The target is a PD(D/E)XK endonuclease domain-containing protein from the Microgenomates group.

Target sequence, possibly a single domain of that protein: MYPTHFKGLLGELSFIVHLVEKGYVVLTPINSNSCYDIVAEKDGKFTRIQVKYLTSKNGRLRVELDRPKRKTKTYMDRDVDAMGVYDSKNKKFYLIPISSIHHKSEIWLRVSQPRNSQVKNINFAEEFEF

Starting nanobody, numbered sequentially along the chain: QVQLVESGGGLVQAGGSLRLSCAASGRTRRLYRTGWFRQAPGKEREFVAAIERYDGTTYYADSVKGRFTISRDNAKNTVYLQMNSLKPEDTAVYYCAAQRNILFLPFEPEDYNYWGQGTQVTVSS

Backbone model:
Amino acid sequence: MYPTHFKGLLGELSFIVHLVEKGYVVLTPINSNSCYDIVAEKDGKFTRIQVKYLTSKNGRLRVELDRPKRKTKTYMDRDVDAMGVYDSKNKKFYLIPISSIHHKSEIWLRVSQPRNSQVKNINFAEEFEF
Amino acid sequence: QVQLVESGGGLVQAGGSLRLSCAASGRTRRLYRTGWFRQAPGKEREFVAAIERYDGTTYYADSVKGRFTISRDNAKNTVYLQMNSLKPEDTAVYYCAAQRNILFLPFEPEDYNYWGQGTQVTVSS
């Protein structure tokens, strides 16, 4: 069992490896209070990513956005572009655009098949797999 | 696993209008951005317009701004291109294309994972 701080580091390192394998340059901020953990770059496009190490429970992942309360317009304009999730149980990587969260502070992803055909208001993890 | 089918092309006189549709089927929930490219004879494919699935952000080539409008109906998995004030230089095969995630650029054909077969638009003078 890993301590919480080790899980955070493991999630970031795992995501960096995954991005590098896909041909991205990966940048990390020097600032300790940045809203994002890494930046993926390819062909001049920069994507700011907050990374989460998560373990699914009851076939679901709870992805919490660690967005600070509104402070200034400038700070709000520098939020993250996507949440990166390392699903430690299934060894999978998800990339969730912030726009898909619709200004909420969290999103729930289903990683297991639903037991019935009830899919309304359900976000399936597979649609964000990368 | 995603199929894109265009419709709505045809022959139209200059100054006229056409509406193109792109219907997506299969694993459409994996699509992040859907757009239109066009290719005139002897020319490279060029970006026309694109729209994001989740917040509706739109992108347009400079040559079509103010004349073309891209829109979406996520319930029908369909993207539309309303083309107004058509000019002879708009004559081309129009291709629907889609890409899977935010890491891709909206303007580059090589960043699109899925392509339709195209629909001909011909604008007569």
């Amino acid at each position: 069992m890993y301590p919480t701080h080790f899980k955070g580091l493991l999630g970031e390192l795992s995501f960096i490896v995954h991005l590098v394998e896909k041909g991205y340059v990966v940048l990390t901020p020097i600032n300790s209070n940045s809203c994002y953990d890494i930046v993926a770059e390819k062909d001049g496009k920069f994507t700011r990513i907050q990374v989460k190490y998560l373990t699914s429970k009851n076939g679901r992942l709870r992805v919490e956005l660690d967005r600070p309360k509104r402070k200034t317009k400038t700070y709000m304009d520098r939020d993250v572009d996507a949440m990166g999730v390392y699903d430690s149980k299934n060894k999978k990587f998800y990339l969730i655009p912030i726009s898909s969260i619709h200004h909420k502070s969290e999103i729930w992803l289903r990683v297991s098949q639903p037991r019935n055909s009830q899919v309304k208001n359900i976000n399936f993890a597979e649609e964000f797999e990368f | 696993q995603v199929q894109l089918v265009e419709s709505g092309g045809g022959l139209v006189q200059a100054g006229g209008s056409l509406r193109l549709s792109c219907a997506a089927s299969g694993r459409t929930r994996r699509l992040y951005r859907t757009g239109w490219f066009r290719q005139a004879p002897g020319k490279e494919r060029e970006f026309v317009a694109a729209i994001e699935r989740y917040d509706g952000t739109t992108y347009y080539a400079d040559s079509v701004k103010g004349r073309f409008t891209i829109s979406r109906d996520n319930a029908k998995n369909t993207v539309y291109l309303q083309m107004n004030s058509l000019k002879p230089e708009d004559t081309a095969v129009y291709y629907c294309a889609a890409q899977r995630n935010i890491l891709f650029l909206p303007f580059e054909p090589e960043d699109y994972n899925y392509w339709g077969q195209g629909t001909q638009v011909t604008v007569s003078s």

Every structure and outcome here is a computational prediction, and none comes from an experiment.

## Variant 1: positions 53 and 102

We begin with R53→K + I102→M, in the nanobody's CDR2 and CDR3, and predicted affinity rises. R53 has no stable contact with the target, whereas K53 forms a salt bridge with the target's E127. I102 lies against the target's D81 and L95 and makes a backbone hydrogen bond to its K45. M102 gives up that bond and settles against A82, L95 and P97, a nonpolar patch that plausibly suits a long, flexible side chain.

Elsewhere, the binder's R30 now rests on the target's E126 and hydrogen-bonds to the backbone of E129, while the binder's D111 comes near a like charge, the target's D43. We cannot divide the credit between the replacements, and both go forward in the new lead.

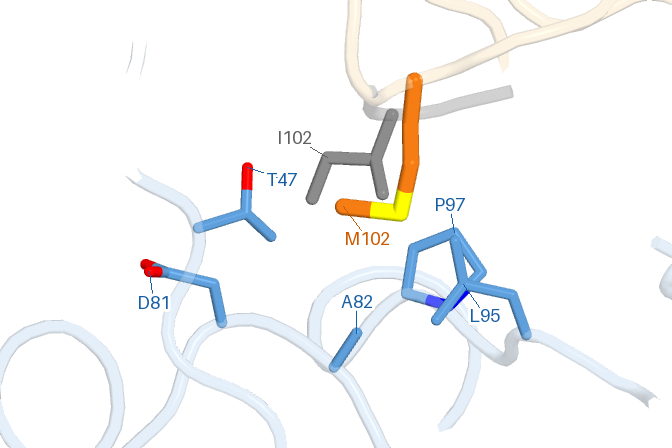
I102→M beside the target's T47, D81, A82, L95 and P97, with the old side chain in gray, the new one in orange and target residues in blue. Only one of the repeated predictions is pictured each time, with dashes for its possible hydrogen bonds; the text counts only contacts that most of the models share.

## Variant 2: positions 33 and 102

With R33→L + M102→L, the nanobody is far less likely to bind, by the model. In the current lead, R33 of CDR1 sits near the target's positively charged K45, so removing its charge might seem helpful. M102, meanwhile, covers the target's A82, L95 and P97, and a shorter, branched leucine may fit there less well. The model finds no reliable placement for this variant, leaving us no new contacts to inspect and no way to tell which replacement is responsible. Neither is kept.

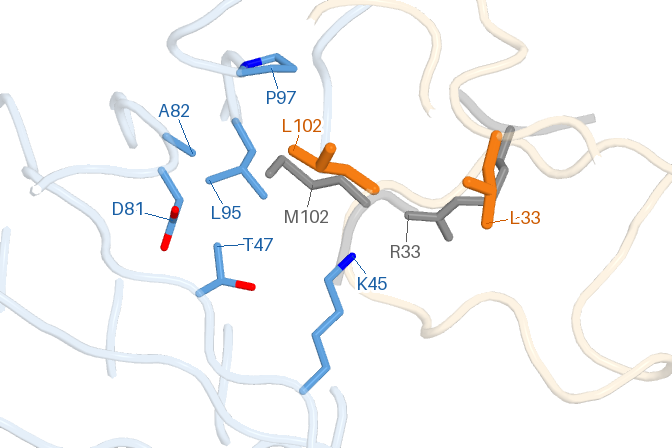
M102→L and R33→L, with the target's K45, T47, D81, A82, L95 and P97.

## Variant 3: positions 27 and 54

Next comes R27→H + Y54→E. Predicted affinity falls sharply, and the lead stands. R27, in CDR1, forms a salt bridge with the target's E126. Y54, in CDR2, lies across the target's P97, S99, S100, E127 and F128, and hydrogen-bonds to E127.

The variant cannot be positioned with confidence, but chemistry suggests two problems. Histidine is shorter than arginine and mostly neutral, making it a weak partner for a glutamate. And glutamate at 54 trades a broad aromatic ring for a negative charge beside an already acidic stretch of the target.

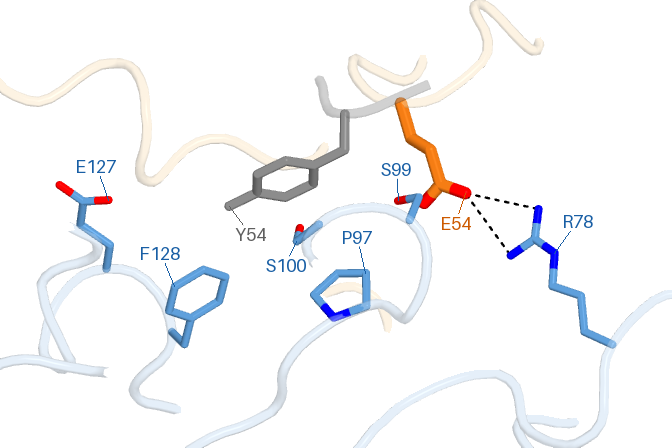
Y54→E among the target's R78, P97, S99, S100, E127 and F128.

## Variant 4: position 104

F104→N, a single replacement in CDR3, makes the nanobody much more likely to bind, by the model. The phenylalanine only grazes the target's Y24, K42 and K45, while the asparagine forms a hydrogen bond with Y24. Further along the loop, the binder's D111 gains a salt bridge with the target's K42.

A large hydrophobic ring is of little use when it has so little to lie against. The likely reading is that a small amide suits this polar spot and lets the loop settle more favorably. This variant becomes the current lead.

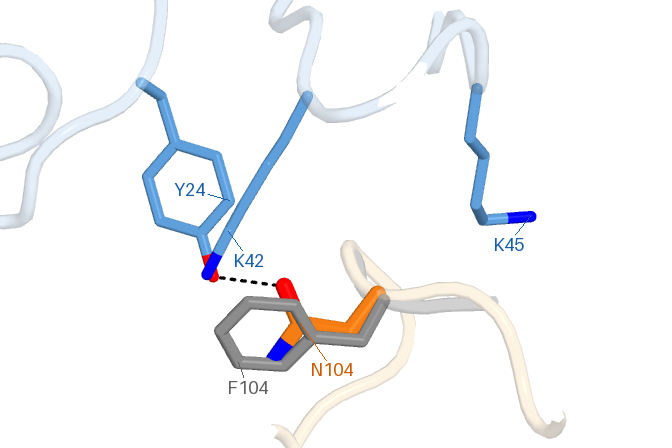
F104→N next to the target's Y24, K42 and K45.

## Variant 5: positions 29 and 103

Now take R29→W + L103→W, for which predicted affinity drops steeply. In the current lead, R29 of CDR1 leans on the target's F124 and E127, and L103 of CDR3 nestles among its Y24, T47, L95 and F130. With the two tryptophans, no dependable complex emerges. A site that already surrounds a leucine may have no room for a double ring, though the replacement at 29 could equally be the cause. Both are dropped.

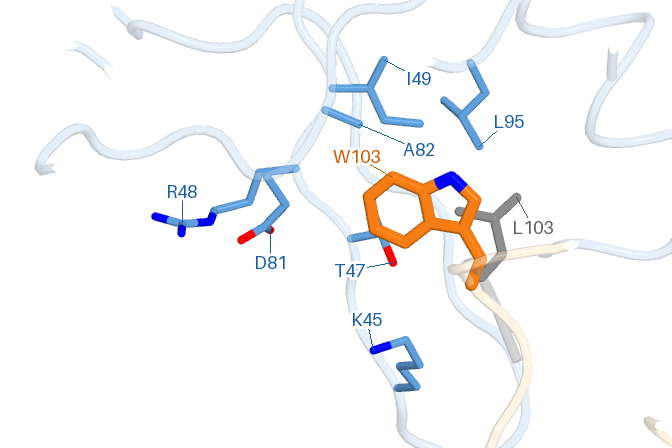
L103→W, overlaid on the earlier design's pose, with the target's K45, T47, R48, I49, D81, A82 and L95.

## Variant 6: positions 29, 100 and 108

The combination R29→G + R100→L + E108→I is more likely to bind, by the model. Glycine at 29 gives up the arginine's contact with the target's F124 and only brushes E127, so that side chain appears dispensable. Position 100, in CDR3, has no lasting contact as either arginine or leucine.

The new contact comes at 108, also in CDR3, where glutamate has no regular partner and isoleucine rests against the target's D43. Removing a negative charge near that aspartate may help, as may the backbone freedom of glycine in CDR1, but neither is tested alone. All three replacements enter the current lead.

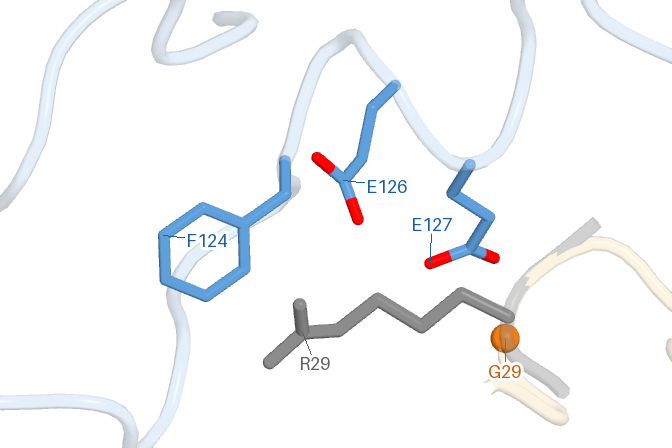
R29→G with the target's F124, E126 and E127.

## Variant 7: positions 57, 99 and 111

For T57→S + Q99→D + D111→N, predicted affinity falls a long way. Positions 57, in CDR2, and 99, in CDR3, have no stable target contact before or after. D111 pairs with the target's K42, despite the nearby D43, and the neutral N111 holds on to neither.

Other contacts shift too. The binder's N104 loses its hydrogen bond to the target's Y24 and bonds instead with F46 and T47, through backbone atoms. The binder's M102 leaves the target's A82 and picks up F128. This suggests that CDR3 sits differently, and we keep the current lead.

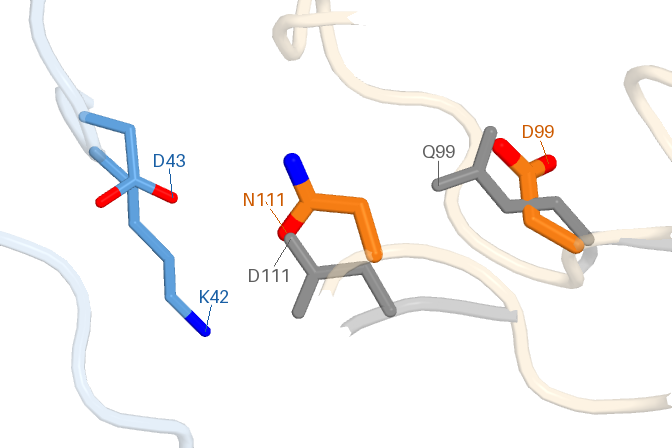
D111→N and Q99→D, with the target's K42 and D43.

## Variant 8: position 111

Here is D111→N by itself, and it leaves the nanobody far less likely to bind, by the model. The salt bridge to the target's K42 disappears. Again the binder's N104 swaps the target's Y24 for F46 and T47, and the binder's L105 loses touch with the target's D43.

So this one replacement is enough for a large predicted loss. Asparagine has nearly the shape of aspartate, which suggests that in this lead the charge helps hold CDR3 in position. D111 stays.

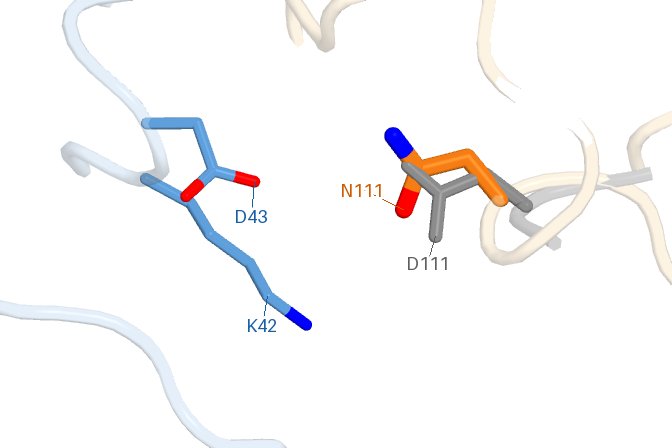
D111→N near the target's K42 and D43.

## Variant 9: positions 57, 107 and 111

With T57→S + F107→D + D111→N, predicted affinity is essentially unchanged. N111 still lacks the salt bridge to the target's K42, and neither position 57 nor position 107, in CDR3, makes a stable contact before or after. Yet this time the binder's N104 does not switch partners.

The bridge is therefore dispensable in some settings. Perhaps aspartate at 107 helps the loop keep its arrangement, although the contacts do not show how. With nothing gained, the lead remains as it is.

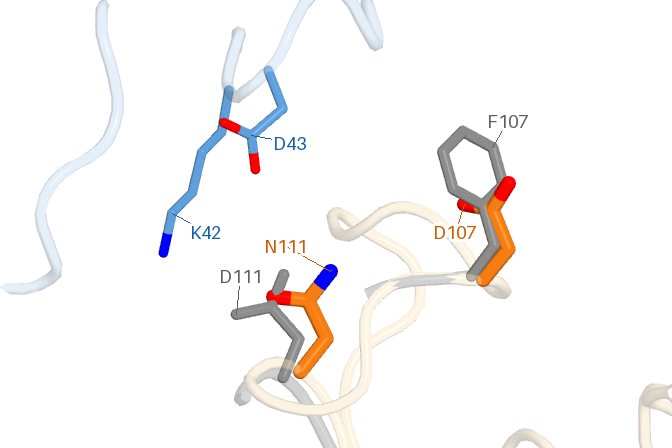
D111→N and F107→D, with the target's K42 and D43.

## Variant 10: positions 31, 57 and 107

L31→I + T57→S + F107→D is about as likely to bind as the current lead, by the model. None of these positions, one in each CDR, engages the target consistently with either side chain, which fits the flat result. Notice that F107→D brings no evident benefit in this combination, where D111 is still present. The replacements are not carried forward.

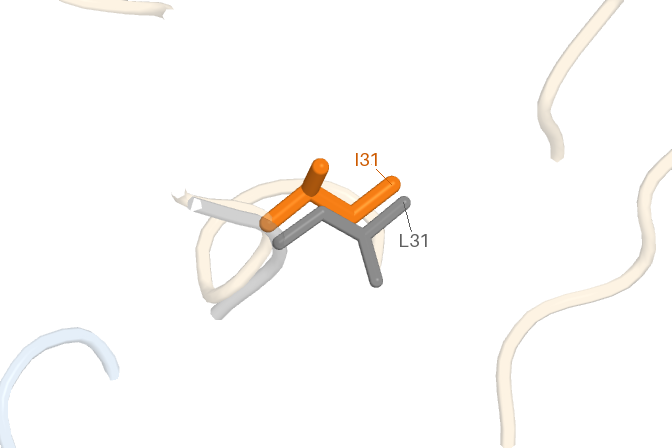
L31→I, with no target residue close enough to be drawn.

## Variant 11: position 113

We turn to N113→D, near the end of CDR3, and predicted affinity holds steady. Neither the asparagine nor the aspartate has a lasting contact with the target. The added negative charge presumably lies too far from the interface to matter, and the lead keeps N113.

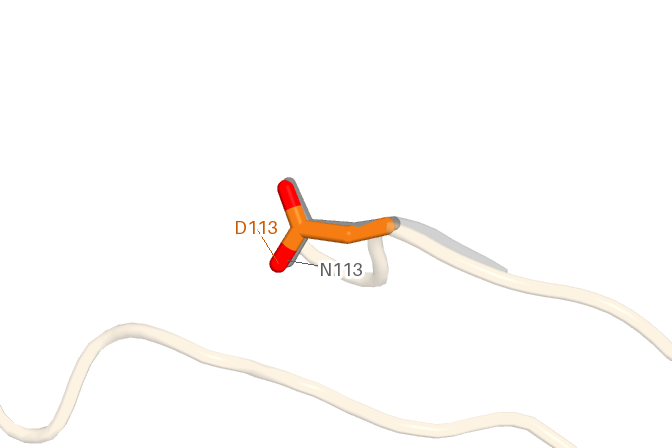
N113→D, with no target residue near enough to show.

## Variant 12: position 31

On its own, L31→I leaves predicted affinity about where it is. This CDR1 replacement moves the branch point of a hydrophobic side chain without altering its size, and neither form is in regular contact with the target. It appears to be tolerated, but it is not adopted.

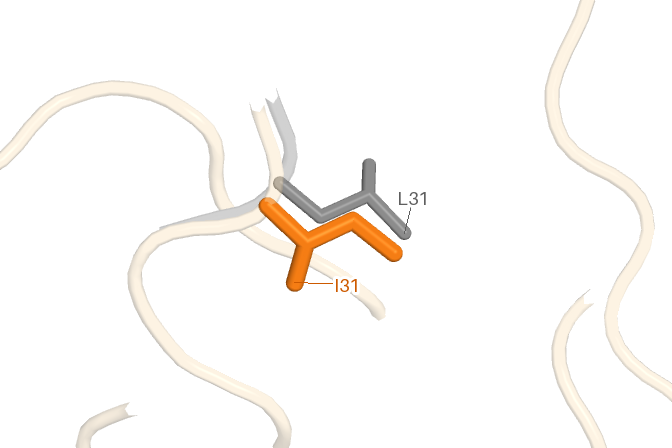
L31→I, with no target residue within drawing range.

## Variant 13: positions 107 and 111

The pair F107→D + D111→N is neither more nor less likely to bind, by the model. As before, N111 has no bridge to the target's K42, and D107 finds no stable partner.

Since D111→N alone causes a large predicted loss, this comparison identifies F107→D as the replacement that offsets it. Restoring the overall charge is probably not the explanation, because Q99→D also does that in variant 7 without a rescue. The effect seems specific to position 107, though its mechanism is unclear. The current lead is retained.

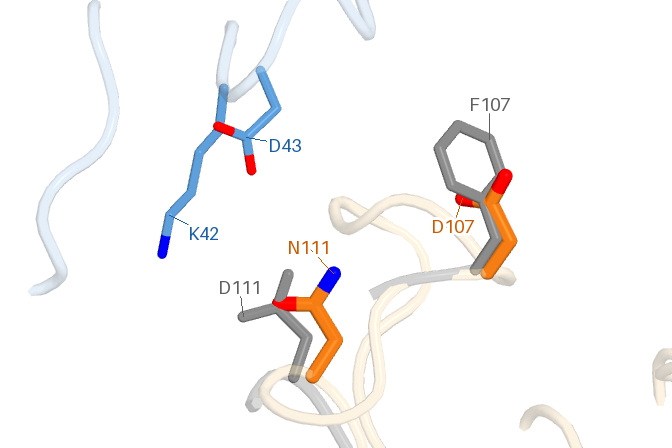
D111→N together with F107→D, alongside the target's K42 and D43.

## Variant 14: positions 57 and 111

Under T57→S + D111→N, predicted affinity falls heavily. S57, like the threonine, has no stable target contact, and the salt bridge from position 111 to the target's K42 is gone. The binder's N104 leaves the target's Y24 for K45 and the backbone of F46, while the binder's M102 trades the target's A82 for F128.

So serine at 57 does not compensate, which supports position 107 as the source of the rescue in variant 9. We set this variant aside.

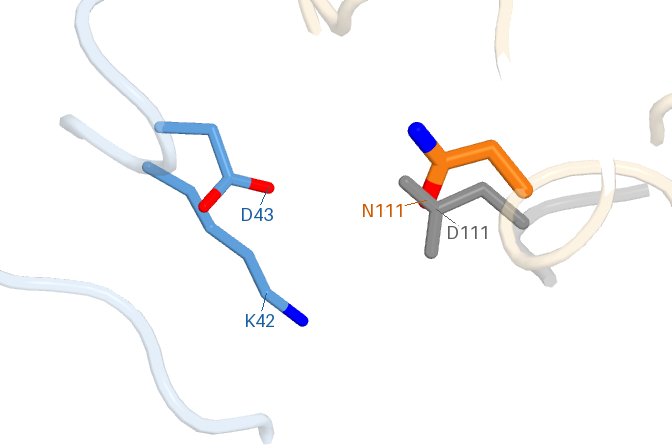
D111→N with the target's K42 and D43 alongside.

## Variant 15: positions 29, 30 and 101

Consider G29→Y + R30→H + N101→L, which the model finds far less likely to bind. In the current lead, G29 scarcely meets the target's E127. R30 lies along the target's E126 and E127 and hydrogen-bonds to the backbone of E129, and N101, in CDR3, hydrogen-bonds to the target's Y24.

The variant yields no trustworthy binding geometry. Histidine lacks arginine's reach and dependable charge, a leucine side chain cannot hydrogen-bond, and tyrosine puts a ring where there was no side chain. Any of these could contribute, and none is kept.

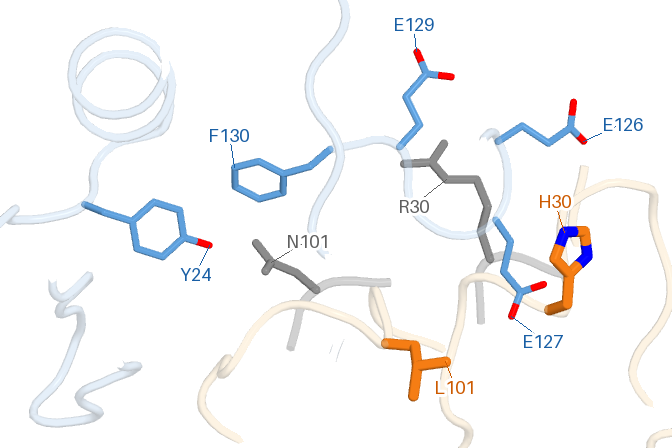
R30→H and N101→L, overlaid on the earlier design's pose, with the target's Y24, E126, E127, E129 and F130.

## Variant 16: position 29

With G29→L alone, predicted affinity plunges. The glycine has only a glancing contact with the target's E127, yet with leucine the model no longer settles on a complex, so lost contacts hardly explain the result.

Size alone is not the answer either, since earlier leads carry arginine here. The variants with tryptophan, tyrosine and leucine all fare badly, though only leucine is tested alone. One inference is that a hydrophobic side chain at 29 disturbs CDR1 or its approach to the target's acidic stretch. Glycine stays.

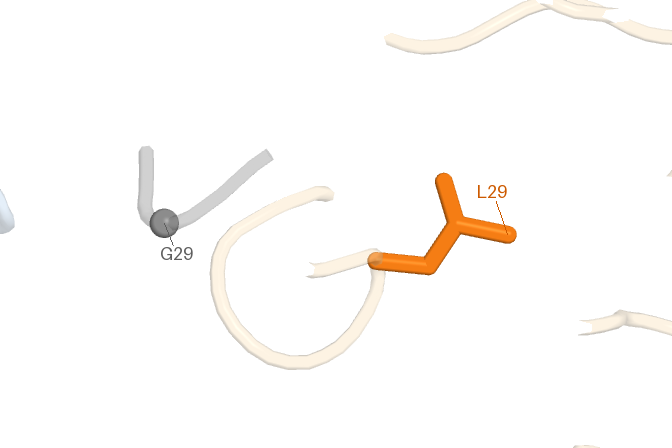
G29→L, overlaid on the earlier design's pose, with no target residue close enough to be drawn.

## Variant 17: positions 31 and 111

L31→I + D111→N makes binding much less likely, by the model. Position 31 remains without a stable contact, and N111 loses the salt bridge to the target's K42 while just brushing D43. The binder's N104 moves from the target's Y24 to K45, F46 and T47, and the binder's L105 comes off the target's D43.

As L31→I is neutral alone, the loss most likely comes from D111→N without the compensating D107. The lead does not change.

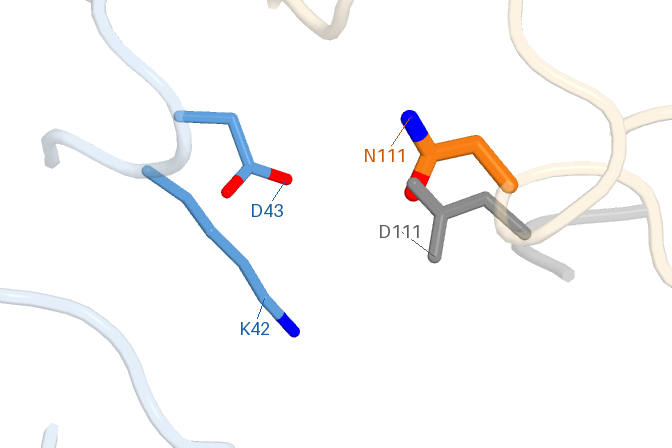
D111→N shown beside the target's K42 and D43.

## Variant 18: positions 54 and 102

For Y54→S + M102→Q, we see a large fall in predicted affinity. In the current lead, Y54 spreads over the target's P97, S99, S100 and F128 and hydrogen-bonds to E127, while M102 covers the target's D81, A82, L95 and P97.

The model cannot place this variant with any certainty. Serine keeps a hydroxyl but loses the ring and its reach, and glutamine brings a polar amide to a largely nonpolar patch. Together they probably strip away much of the packing around the target's P97, though we cannot separate their effects. Neither is adopted.

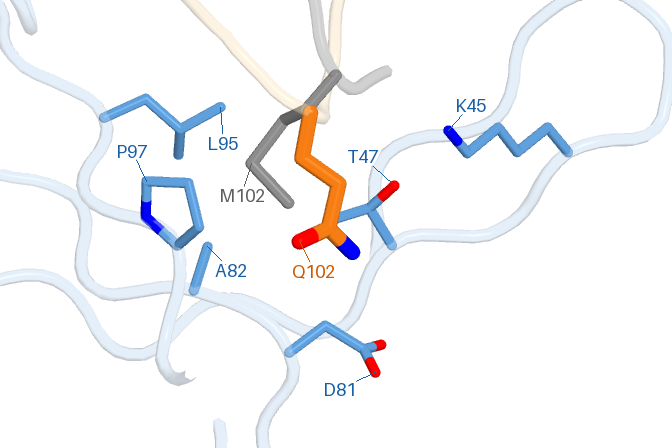
M102→Q among the target's K45, T47, D81, A82, L95 and P97.

## What the predictions favor

The best design overall is variant 6, which carries R29→G + R53→K + R100→L + I102→M + F104→N + E108→I relative to the start. It is far more likely to bind than the starting nanobody, by the model, and its interface is predicted with confidence.

Its sequence is: QVQLVESGGGLVQAGGSLRLSCAASGRTGRLYRTGWFRQAPGKEREFVAAIEKYDGTTYYADSVKGRFTISRDNAKNTVYLQMNSLKPEDTAVYYCAAQLNMLNLPFIPEDYNYWGQGTQVTVSS

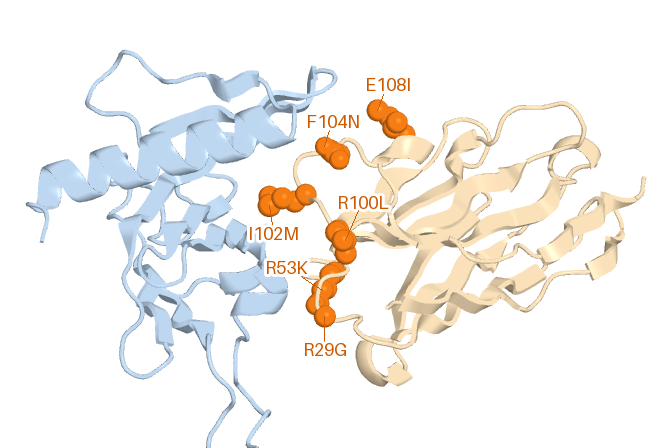
The whole final complex, with the target in pale blue, the binder in pale orange and the side chains that differ from the start as orange spheres.

At the center of the interface, the predictions favor nonpolar side chains of moderate size. The binder's M102 covers the target's D81, A82, L95 and P97, and its L103 fits among the target's Y24, A40, T47, L95 and F130. Beside them, the binder's aromatic Y32 and Y54 both rest on the target's P97, with Y54 also hydrogen-bonding to E127.

Along the target's acidic end, the model favors long, positive side chains: the binder's R27 pairs with E126, K53 pairs with E127, and R30 reaches the backbone of E129. At the target's Y24 it favors small hydrogen-bonding groups, the binder's N101 and N104, and asparagine in place of phenylalanine at 104 is the clearest single gain. Near the target's K42 and D43, it favors aspartate at binder position 111 for the lysine, with the uncharged L105 and I108 against the aspartate.

The predictions argue against a bulky hydrophobic residue at binder position 29, and against neutralizing D111 unless F107→D accompanies it. They also caution against shortening the arginines at 27 and 30, removing the ring at 54, putting leucine or glutamine at 102, enlarging 103 or making 101 nonpolar, although those replacements appear only in combinations. The changes tried at 31, 57 and 113 make little predicted difference, so the positions to protect are chiefly those that supply the nonpolar center, the positive charges and the polar contacts of CDR3.